A phenylalanine, set beside a proline in a loop, marked the middle of the binding site on the target, a CENP-V/GFA domain-containing protein from leotiomyceta. Around it lay aliphatic and charged side chains on strands, and glutamines on other loops. The binder was a helical miniprotein of 94 residues.

Target sequence: MATKAGGCLCGGVRYETWGEPIDKSVCHCPWCKKLSGAVYASQIVVHKDNYRVTKGTPKYFSFEHQGGRYGNWFCETCGSTVGRDASPFPDVRVIKLGTLDNLEDINWAKPQREIYTDARVSWVPSFDYCAQVPQLTTEVGLEREGTKA

Starting binder sequence: GAKQIKKLYKSKDLKNEDQLWNLLLDLGMMAYYATKFAEIGKPSKDAKEELKVFKKIYEESEKAYKEKKFSKKVKKALNQFKKQIKEFEAALNQ

Here is the predicted structure of the unmutated complex.
């Protein structure tokens, strides 16, 4: 299987992923916006066994929401998110597409669906090649203005 | 895991419309990923128990929806969850 490499901006944290992702999506949820600093996030979801840190030690930030732990692995030097996990989905690893090295790998990861489309920024058009999923909101982050259900 | 599904369910008040709505969306996503892992040959070891738990929660959620006369957004979430449960069951039977 082809291995895809990625990492943070400064190169201090590196990872590899392989196999077929179970989801290729654009997420409009407020958490993804905050974590990425963008008006949506582009991502793939792989099985946790299909992801491995190959250099460095990413720092971990997490918070609890209604009994679940929601985490973000990032480079403490440059801030790049190199992976996400969540305890309700213990077998997933979420990879932000912008951390993949090769444009070919980013292009291959063309999203097949948009999620949380009720939170789409008004001036961002929908992707016509994506299925539209209005909500996958949890009450996660409701203390933030942008996470209201 | 079935344990994580039950934990999420217990954290929600089904008599609260927003909590039920968010529960259904979360469970839909859990069932979606369970389906996709089953399709690539990596179902969880307790996948059949997960399916039973999803079905039971759907029944309880539909009951709460009808009793409280919740809005169409909850009905839409119920329908999507039911559809996802059917896809999960089909993936396990392949």
């Amino acid at each position: 299987m082809a291995t895809k490499a990625g990492g943070c901006l400064c190169g201090g944290v590196r990872y590899e992923t392989w196999g077929e992702p179970i989801d290729k999506s654009v997420c409009h949820c407020p958490w993804c916006k905050k974590l990425s600093g963008a008006v949506y996030a582009s991502q793939i979801v792989v099985h946790k066994d299909n992801y491995r840190v190959t250099k460095g030690t990413p720092k971990y930030f997490s918070f609890e929401h209604q009994g679940g732990r929601y985490g973000n692995w990032f480079c403490e030097t440059c801030g790049s998110t190199v992976g996400r996990d969540a305890s309700p989905f213990p077998d997933v690893r979420v990879i932000k597409l912008g951390t993949l090295d090769n444009l070919e790998d980013i292009n291959w990861a063309k999203p097949q669906r948009e999620i949380y489309t009720d939170a789409r920024v008004s001036w961002v058009p929908s992707f016509d090649y994506c299925a539209q999923v209005p909500q996958l909101t949890t009450e996660v982050g409701l203390e933030r203005e942008g996470t209201k259900a | 895991g079935a344990k994580q599904i039950k934990k999420l369910y217990k954290s929600k008040d089904l008599k609260n419309e927003d909590q039920l709505w968010n529960l259904l969306l979360d469970l839909g996503m859990m069932a979606y990923y369970a389906t996709k892992f089953a399709e690539i040959g990596k179902p969880s070891k307790d996948a059949k128990e997960e399916l039973k738990v999803f079905k039971k929660i759907y029944e309880e959620s539909e009951k709460a929806y009808k009793e409280k006369k919740f809005s169409k957004k909850v009905k839409k979430a119920l329908n999507q969850f039911k559809k996802q449960i059917k896809e999960f069951e089909a993936a396990l039977n392949q």

All structures and binding outcomes described here were predicted by computer, and none was measured.

In the starting complex, the binder's second helix laid Met29, Met30 and Tyr33 against that phenylalanine, target Phe89, and continued past target Ile22 and Val92. The first helix and the loop after it reached target Gln66 and Gly67. Each design was made from the current lead, initially the starting binder, and compared with it.

## Design 1: p.Trp21Tyr

The edit p.Trp21Tyr put a smaller aromatic ring at a position in the binder's second helix that had no persistent contact with the target. Predicted affinity was essentially unchanged, and the edit was dropped. The tyrosine only grazed target Asp118, so neither ring seemed to contribute much in this pose.

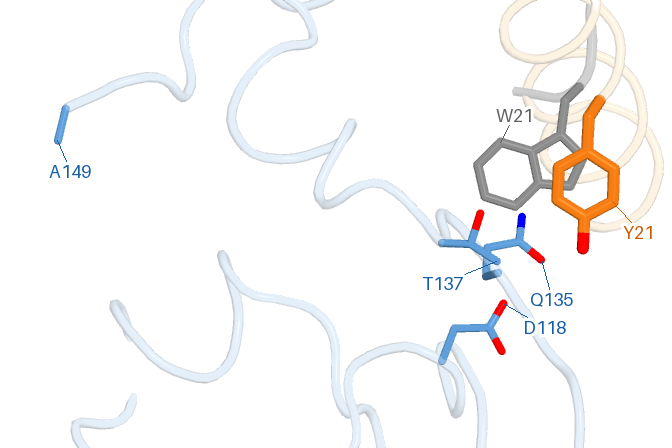
The edit p.Trp21Tyr, with the old side chain in gray, the new one in orange, and target Asp118, Gln135, Thr137 and Ala149 in blue. These views use one predicted model apiece and draw its polar contacts as dashes; the discussion ignores those that don't recur across predictions.

## Design 2: p.Gln19Met

Binder Gln19, also in the second helix and without a lasting partner on the target, was replaced through p.Gln19Met. The edit was predicted to neither boost nor diminish binding and was not kept. Methionine also failed to engage the target, which probably left its added hydrophobicity unused.

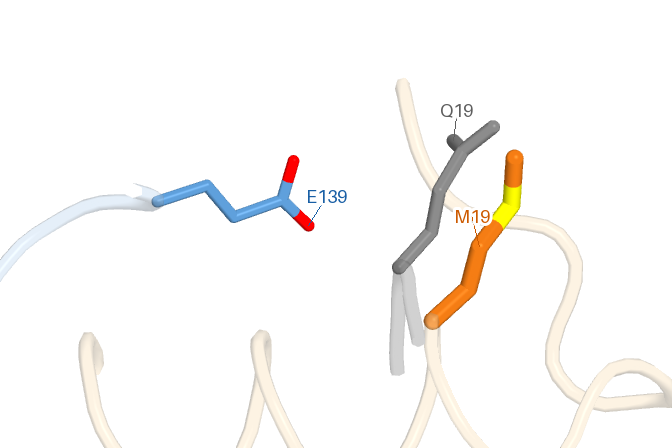
The edit p.Gln19Met, shown with target Glu139.

## Design 3: p.Met29Gln

With p.Met29Gln, an amide replaced a second-helix methionine that lay against target Phe89 and Leu136. The predicted stability of the complex held steady, and methionine stayed. Glutamine kept the Phe89 contact, lost Leu136 and formed a hydrogen bond to target Gln135, so a polar gain may have offset a nonpolar loss.

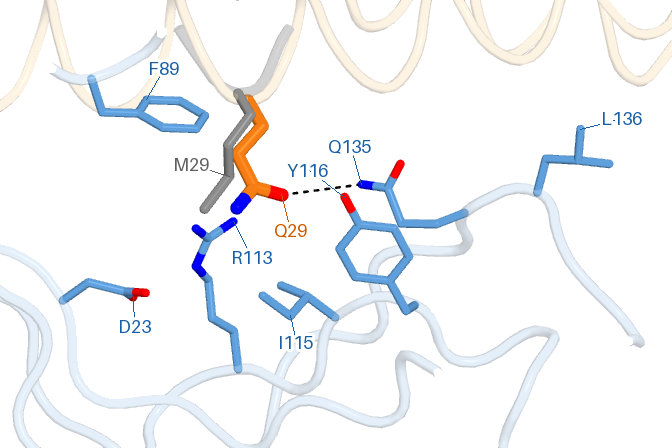
The edit p.Met29Gln among target residues including Phe89, Gln135 and Leu136.

## Design 4: p.Leu25Asn

Leu25, in the binder's second helix, only brushed target Gln135, Leu136 and Thr137 before p.Leu25Asn made it polar. Predicted affinity stayed level, and the starting binder remained the current lead. Asparagine settled against Gln135 and the pose shifted, bringing binder Met29 onto target Ile115 while binder Lys7 lost its packing against target Gly67. These changes may have roughly cancelled.

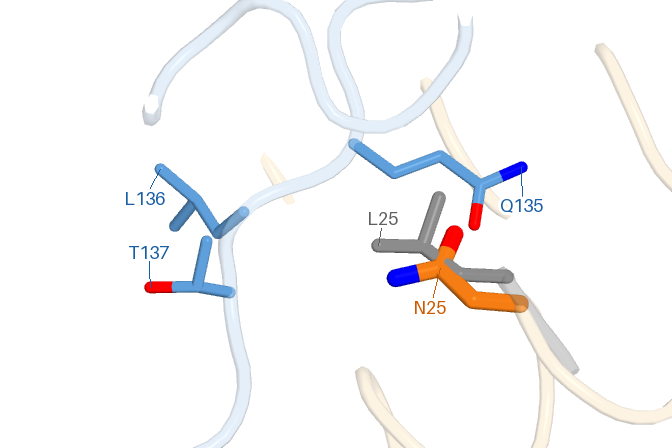
The edit p.Leu25Asn beside target Gln135, Leu136 and Thr137.

## Design 5: p.Ser11Met and p.Met30Gln

This design combined p.Ser11Met, at a first-helix serine that skimmed target Gln66, with p.Met30Gln, at a second-helix methionine resting on target Pro88 and Phe89. Together they made little difference to predicted binding, and neither was retained. In a shifted pose, Met11 lay against target Gln66 and Gly67, while Gln30 kept both of its predecessor's partners. The edits could have been individually neutral or could have offset each other.

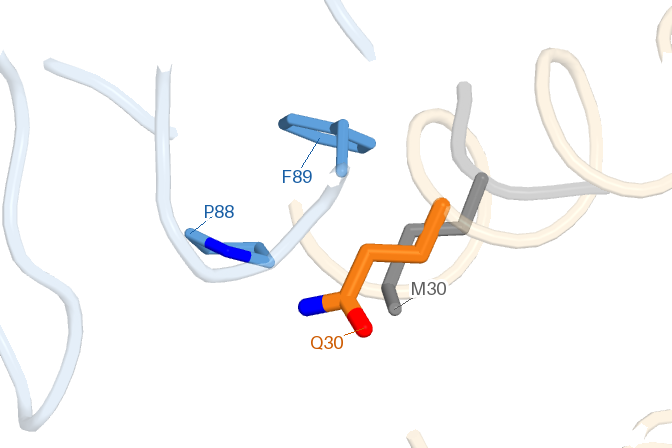
The edit p.Met30Gln with target Pro88 and Phe89.

## Design 6: p.Lys12Tyr

In the loop after the binder's first helix, p.Lys12Tyr replaced a lysine that hydrogen-bonded to target Gln66. The edit was predicted to stabilize the complex, and this design became the current lead. Tyrosine packed against Gln66 in place of the hydrogen bond, and the pose adjusted. A broad ring may have offered the glutamine a better surface than a flexible lysine, whose hydrogen bond had to compete with water.

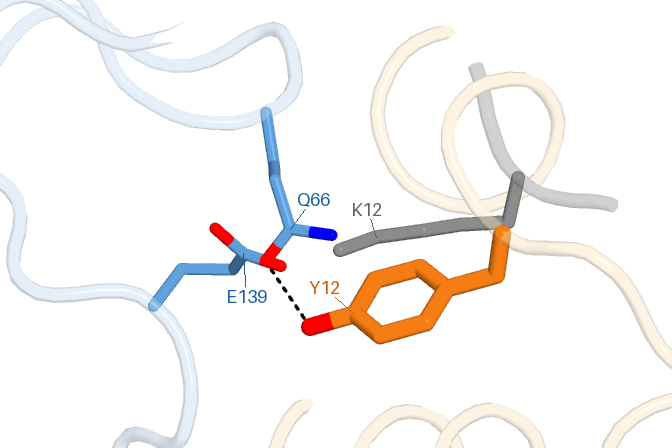
The edit p.Lys12Tyr with target Gln66 and Glu139.

## Design 7: p.Leu25Asn alongside Tyr12

The edit p.Leu25Asn recurred in the new current lead, where binder Leu25 rested against target Gln135. Predicted affinity neither rose nor fell appreciably, and the edit was set aside. Asparagine maintained the Gln135 contact, although binder Phe37 lost touch with target Val46. Position 25 appeared to accept polar and nonpolar side chains of this size alike.

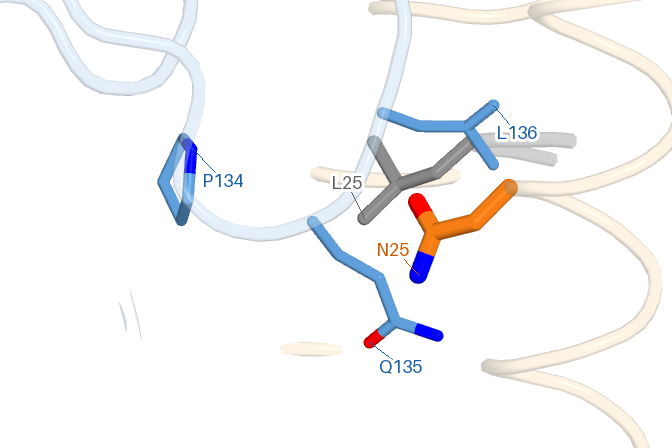
The edit p.Leu25Asn near target Pro134, Gln135 and Leu136.

## Design 8: p.Phe37Tyr

The edit p.Phe37Tyr added a hydroxyl to a second-helix ring nestled among target Ile22, Val46, His47, Asp91 and Val92. Predicted affinity fell sharply, and the design was discarded. Tyrosine still met Ile22, Asp91 and Val92 but no longer Val46 or His47. This largely nonpolar patch probably had little room for the hydroxyl, or could not repay the cost of stripping away its water.

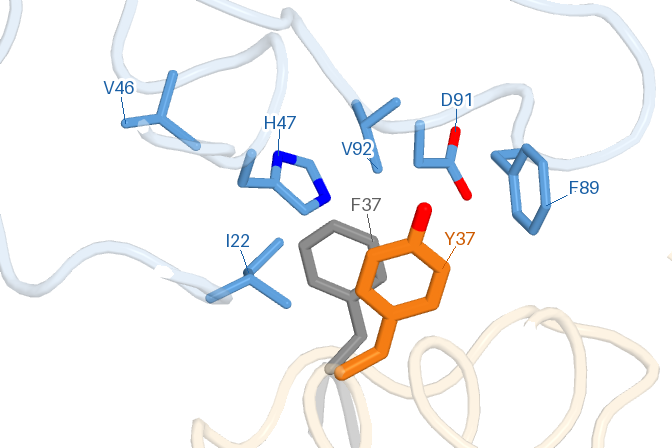
The edit p.Phe37Tyr amid target Ile22, Val46, His47, Phe89, Asp91 and Val92.

## Design 9: p.Phe37Leu

The same binder phenylalanine, with the same neighbors, gave way to an aliphatic side chain in p.Phe37Leu. This was predicted to boost binding, and the design took over as the current lead. Leucine touched target Ile22, His47 and Val92, giving up Val46 and Asp91. Since the contacts narrowed, the gain more plausibly came from fit, with a compact, branched group sitting more easily on the patch than a rigid ring.

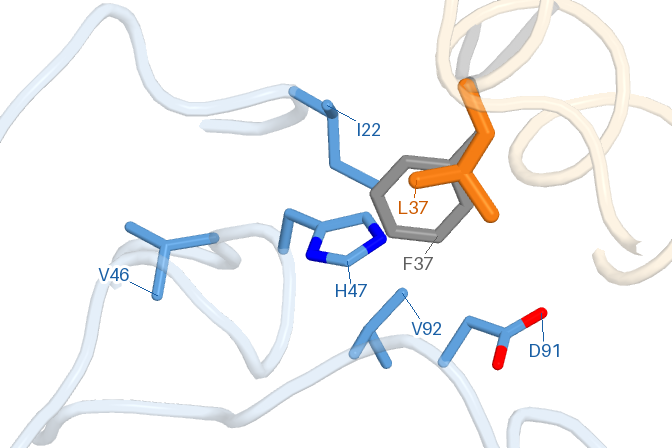
The edit p.Phe37Leu with target Ile22, Val46, His47, Asp91 and Val92.

## Design 10: p.Leu8Tyr

Leu8, in the binder's first helix, made only glancing contact with target Gln66 before p.Leu8Tyr enlarged it. The edit was predicted to destabilize the complex, so leucine stayed. Tyrosine pressed against Gln66 and hydrogen-bonded to target Tyr70, but binder Tyr33 lost its contact with target Ile22. Accommodating the ring may have disturbed the seating of the second helix by more than the local gains were worth.

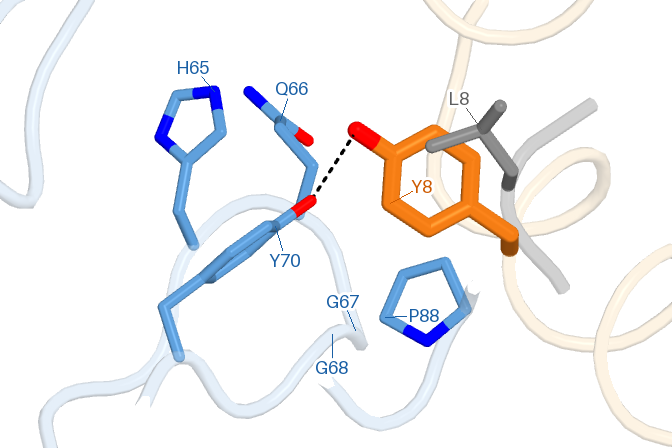
The edit p.Leu8Tyr with target residues including Gln66, Gly67, Tyr70 and Pro88.

## Design 11: p.Tyr12Phe

The edit p.Tyr12Phe removed the hydroxyl from the binder loop residue that lay on target Gln66. Predicted binding was much the same, and the current lead kept tyrosine. Phenylalanine made the same contact, suggesting that the ring accounted for the earlier advantage over lysine.

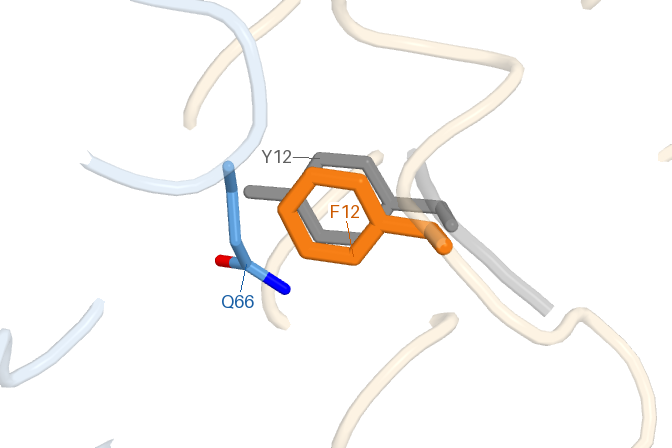
The edit p.Tyr12Phe next to target Gln66.

## Design 12: p.Leu37Asp

Through p.Leu37Asp, a carboxylate replaced the binder leucine that contacted target Ile22, His47 and Val92. The edit was predicted to diminish binding severely and was rejected. No reliable pose emerged, so the new contacts could not be described. Burying a charge against nonpolar side chains, close to the like-charged target Asp91, was a likely cause.

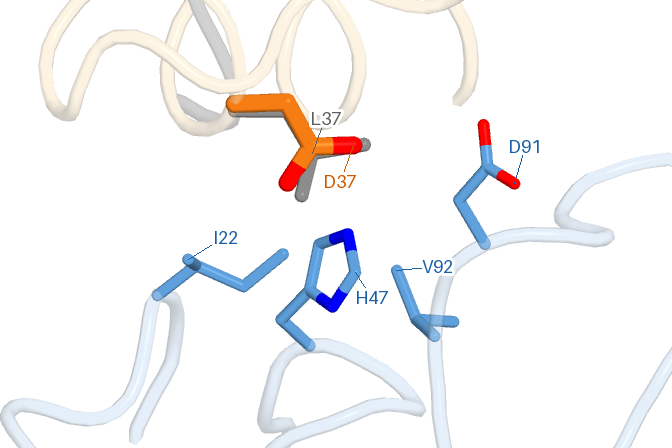
The edit p.Leu37Asp, laid onto the earlier design's pose, with target Ile22, His47, Asp91 and Val92.

## Design 13: p.Tyr32Ala

Binder Tyr32 leaned from the second helix onto target Asp23 and Arg113, both on strands, and p.Tyr32Ala cut it back to a methyl group. Predicted affinity fell, and tyrosine was retained. Alanine made no lasting contact, the pose moved, and binder Trp21 and Met29 parted from target Leu136 and Ile115, respectively. Aromatic rings often pack well against arginine, and this one may also have braced the helix in place.

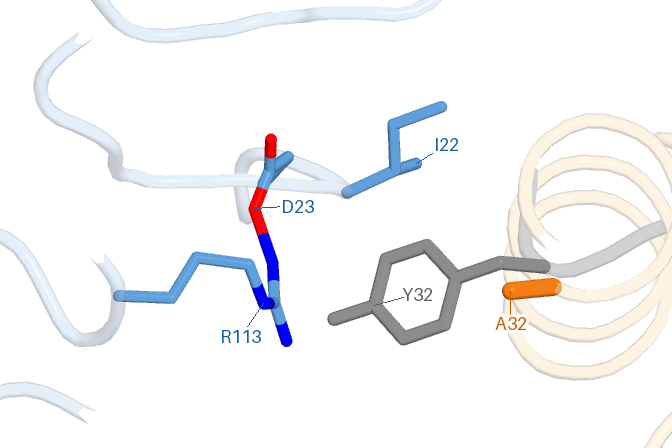
The edit p.Tyr32Ala with target Ile22, Asp23 and Arg113.

## Design 14: p.Leu25Asn and p.Asp26Ile

The edits p.Leu25Asn and p.Asp26Ile changed adjacent residues of the second helix. Both had engaged target Gln135, the leucine by packing and the aspartate by a hydrogen bond. Predicted affinity rose, and both edits passed into the current lead.

Asn25 stayed against Gln135, while Ile26 reached target Phe89. Elsewhere, binder Leu8 gained contact with target Pro88, and binder Met29 exchanged target Ile115 for Tyr116. Because p.Leu25Asn had been neutral in earlier backgrounds, trading a charge for a hydrophobic group beside Phe89 was a plausible explanation. However, p.Asp26Ile was never tried alone, so the gain could be assigned only to the pair.

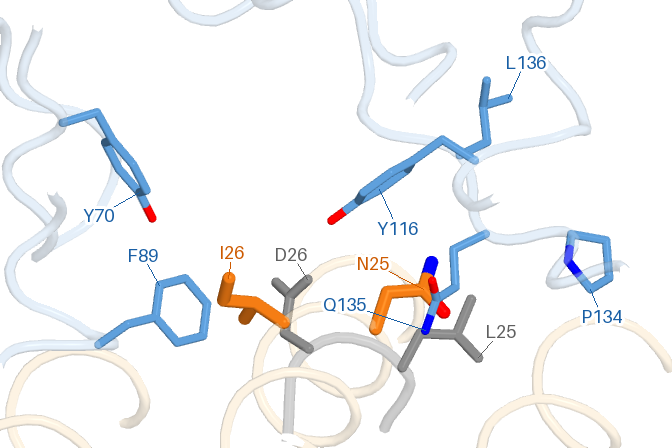
The edits p.Leu25Asn and p.Asp26Ile with target residues including Phe89, Tyr116 and Gln135.

## Design 15: p.Met29Gly

The edit p.Met29Gly removed a second-helix side chain that now touched target Phe89 and Tyr116. The complex was predicted to be about as stable as before, and the current lead stood. Glycine made only marginal contact with target Phe89, Leu136 and Thr137, while binder Tyr33 gained a hydrogen bond to target Arg113. That bond may have compensated, though the similar result with glutamine suggested that the methionine was dispensable.

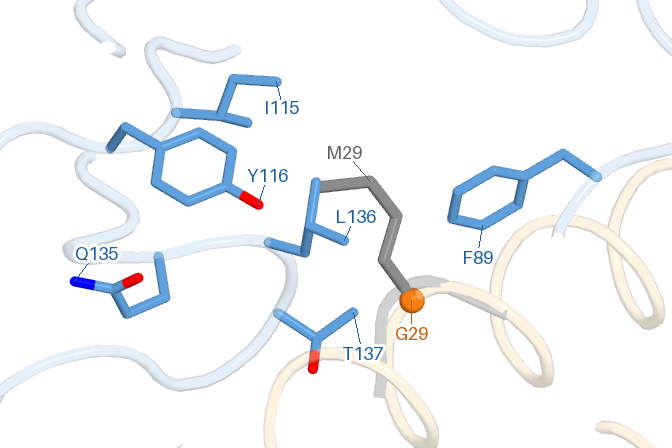
The edit p.Met29Gly with target residues including Phe89, Tyr116, Leu136 and Thr137.

## What the predictions favored

The best binder overall was design 14, which carried p.Lys12Tyr, p.Leu25Asn, p.Asp26Ile and p.Phe37Leu. Its predicted affinity stood far above that of the starting binder, and its interface was modelled with confidence.

Final binder sequence: GAKQIKKLYKSYDLKNEDQLWNLLNILGMMAYYATKLAEIGKPSKDAKEELKVFKKIYEESEKAYKEKKFSKKVKKALNQFKKQIKEFEAALNQ

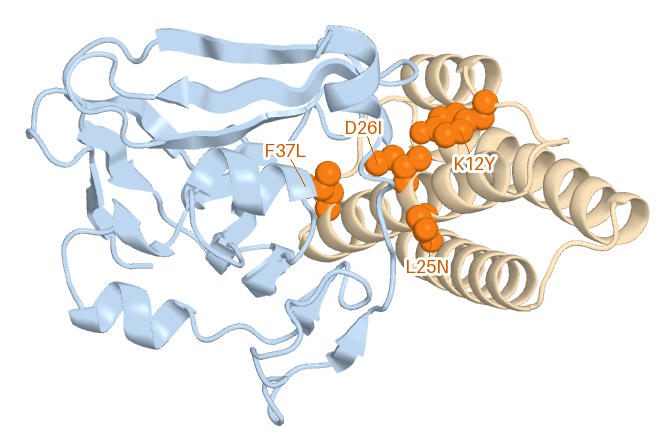
The whole final complex, with the target in pale blue, the binder in pale orange, and the side chains that differ from the start as orange spheres.

The predictions favored a helix with a mostly nonpolar face spanning target Phe89 and the neighboring strands. Binder Ile26, Met29, Met30 and Tyr33 gathered around Phe89, with the isoleucine favored in combination with Asn25. Tyr33 also touched target Ile22 and Val45 and hydrogen-bonded to Asp23, but it was never edited, so its importance was inferred from contacts alone.

Binder position 37 was the most demanding of those tested. Against target Ile22, His47 and Val92, a compact hydrophobic side chain was preferred, with leucine ahead of phenylalanine. Aromatic rings were favored at binder position 12, where tyrosine or phenylalanine covered target Gln66, and at position 32, where tyrosine met target Arg113. Binder positions 19, 21, 25 and 29 tolerated the replacements tried.

The predictions argued against trimming binder Tyr32 to alanine, against enlarging Leu8 to tyrosine despite the added hydrogen bond, and most strongly against placing a tyrosine hydroxyl or a negative charge at position 37.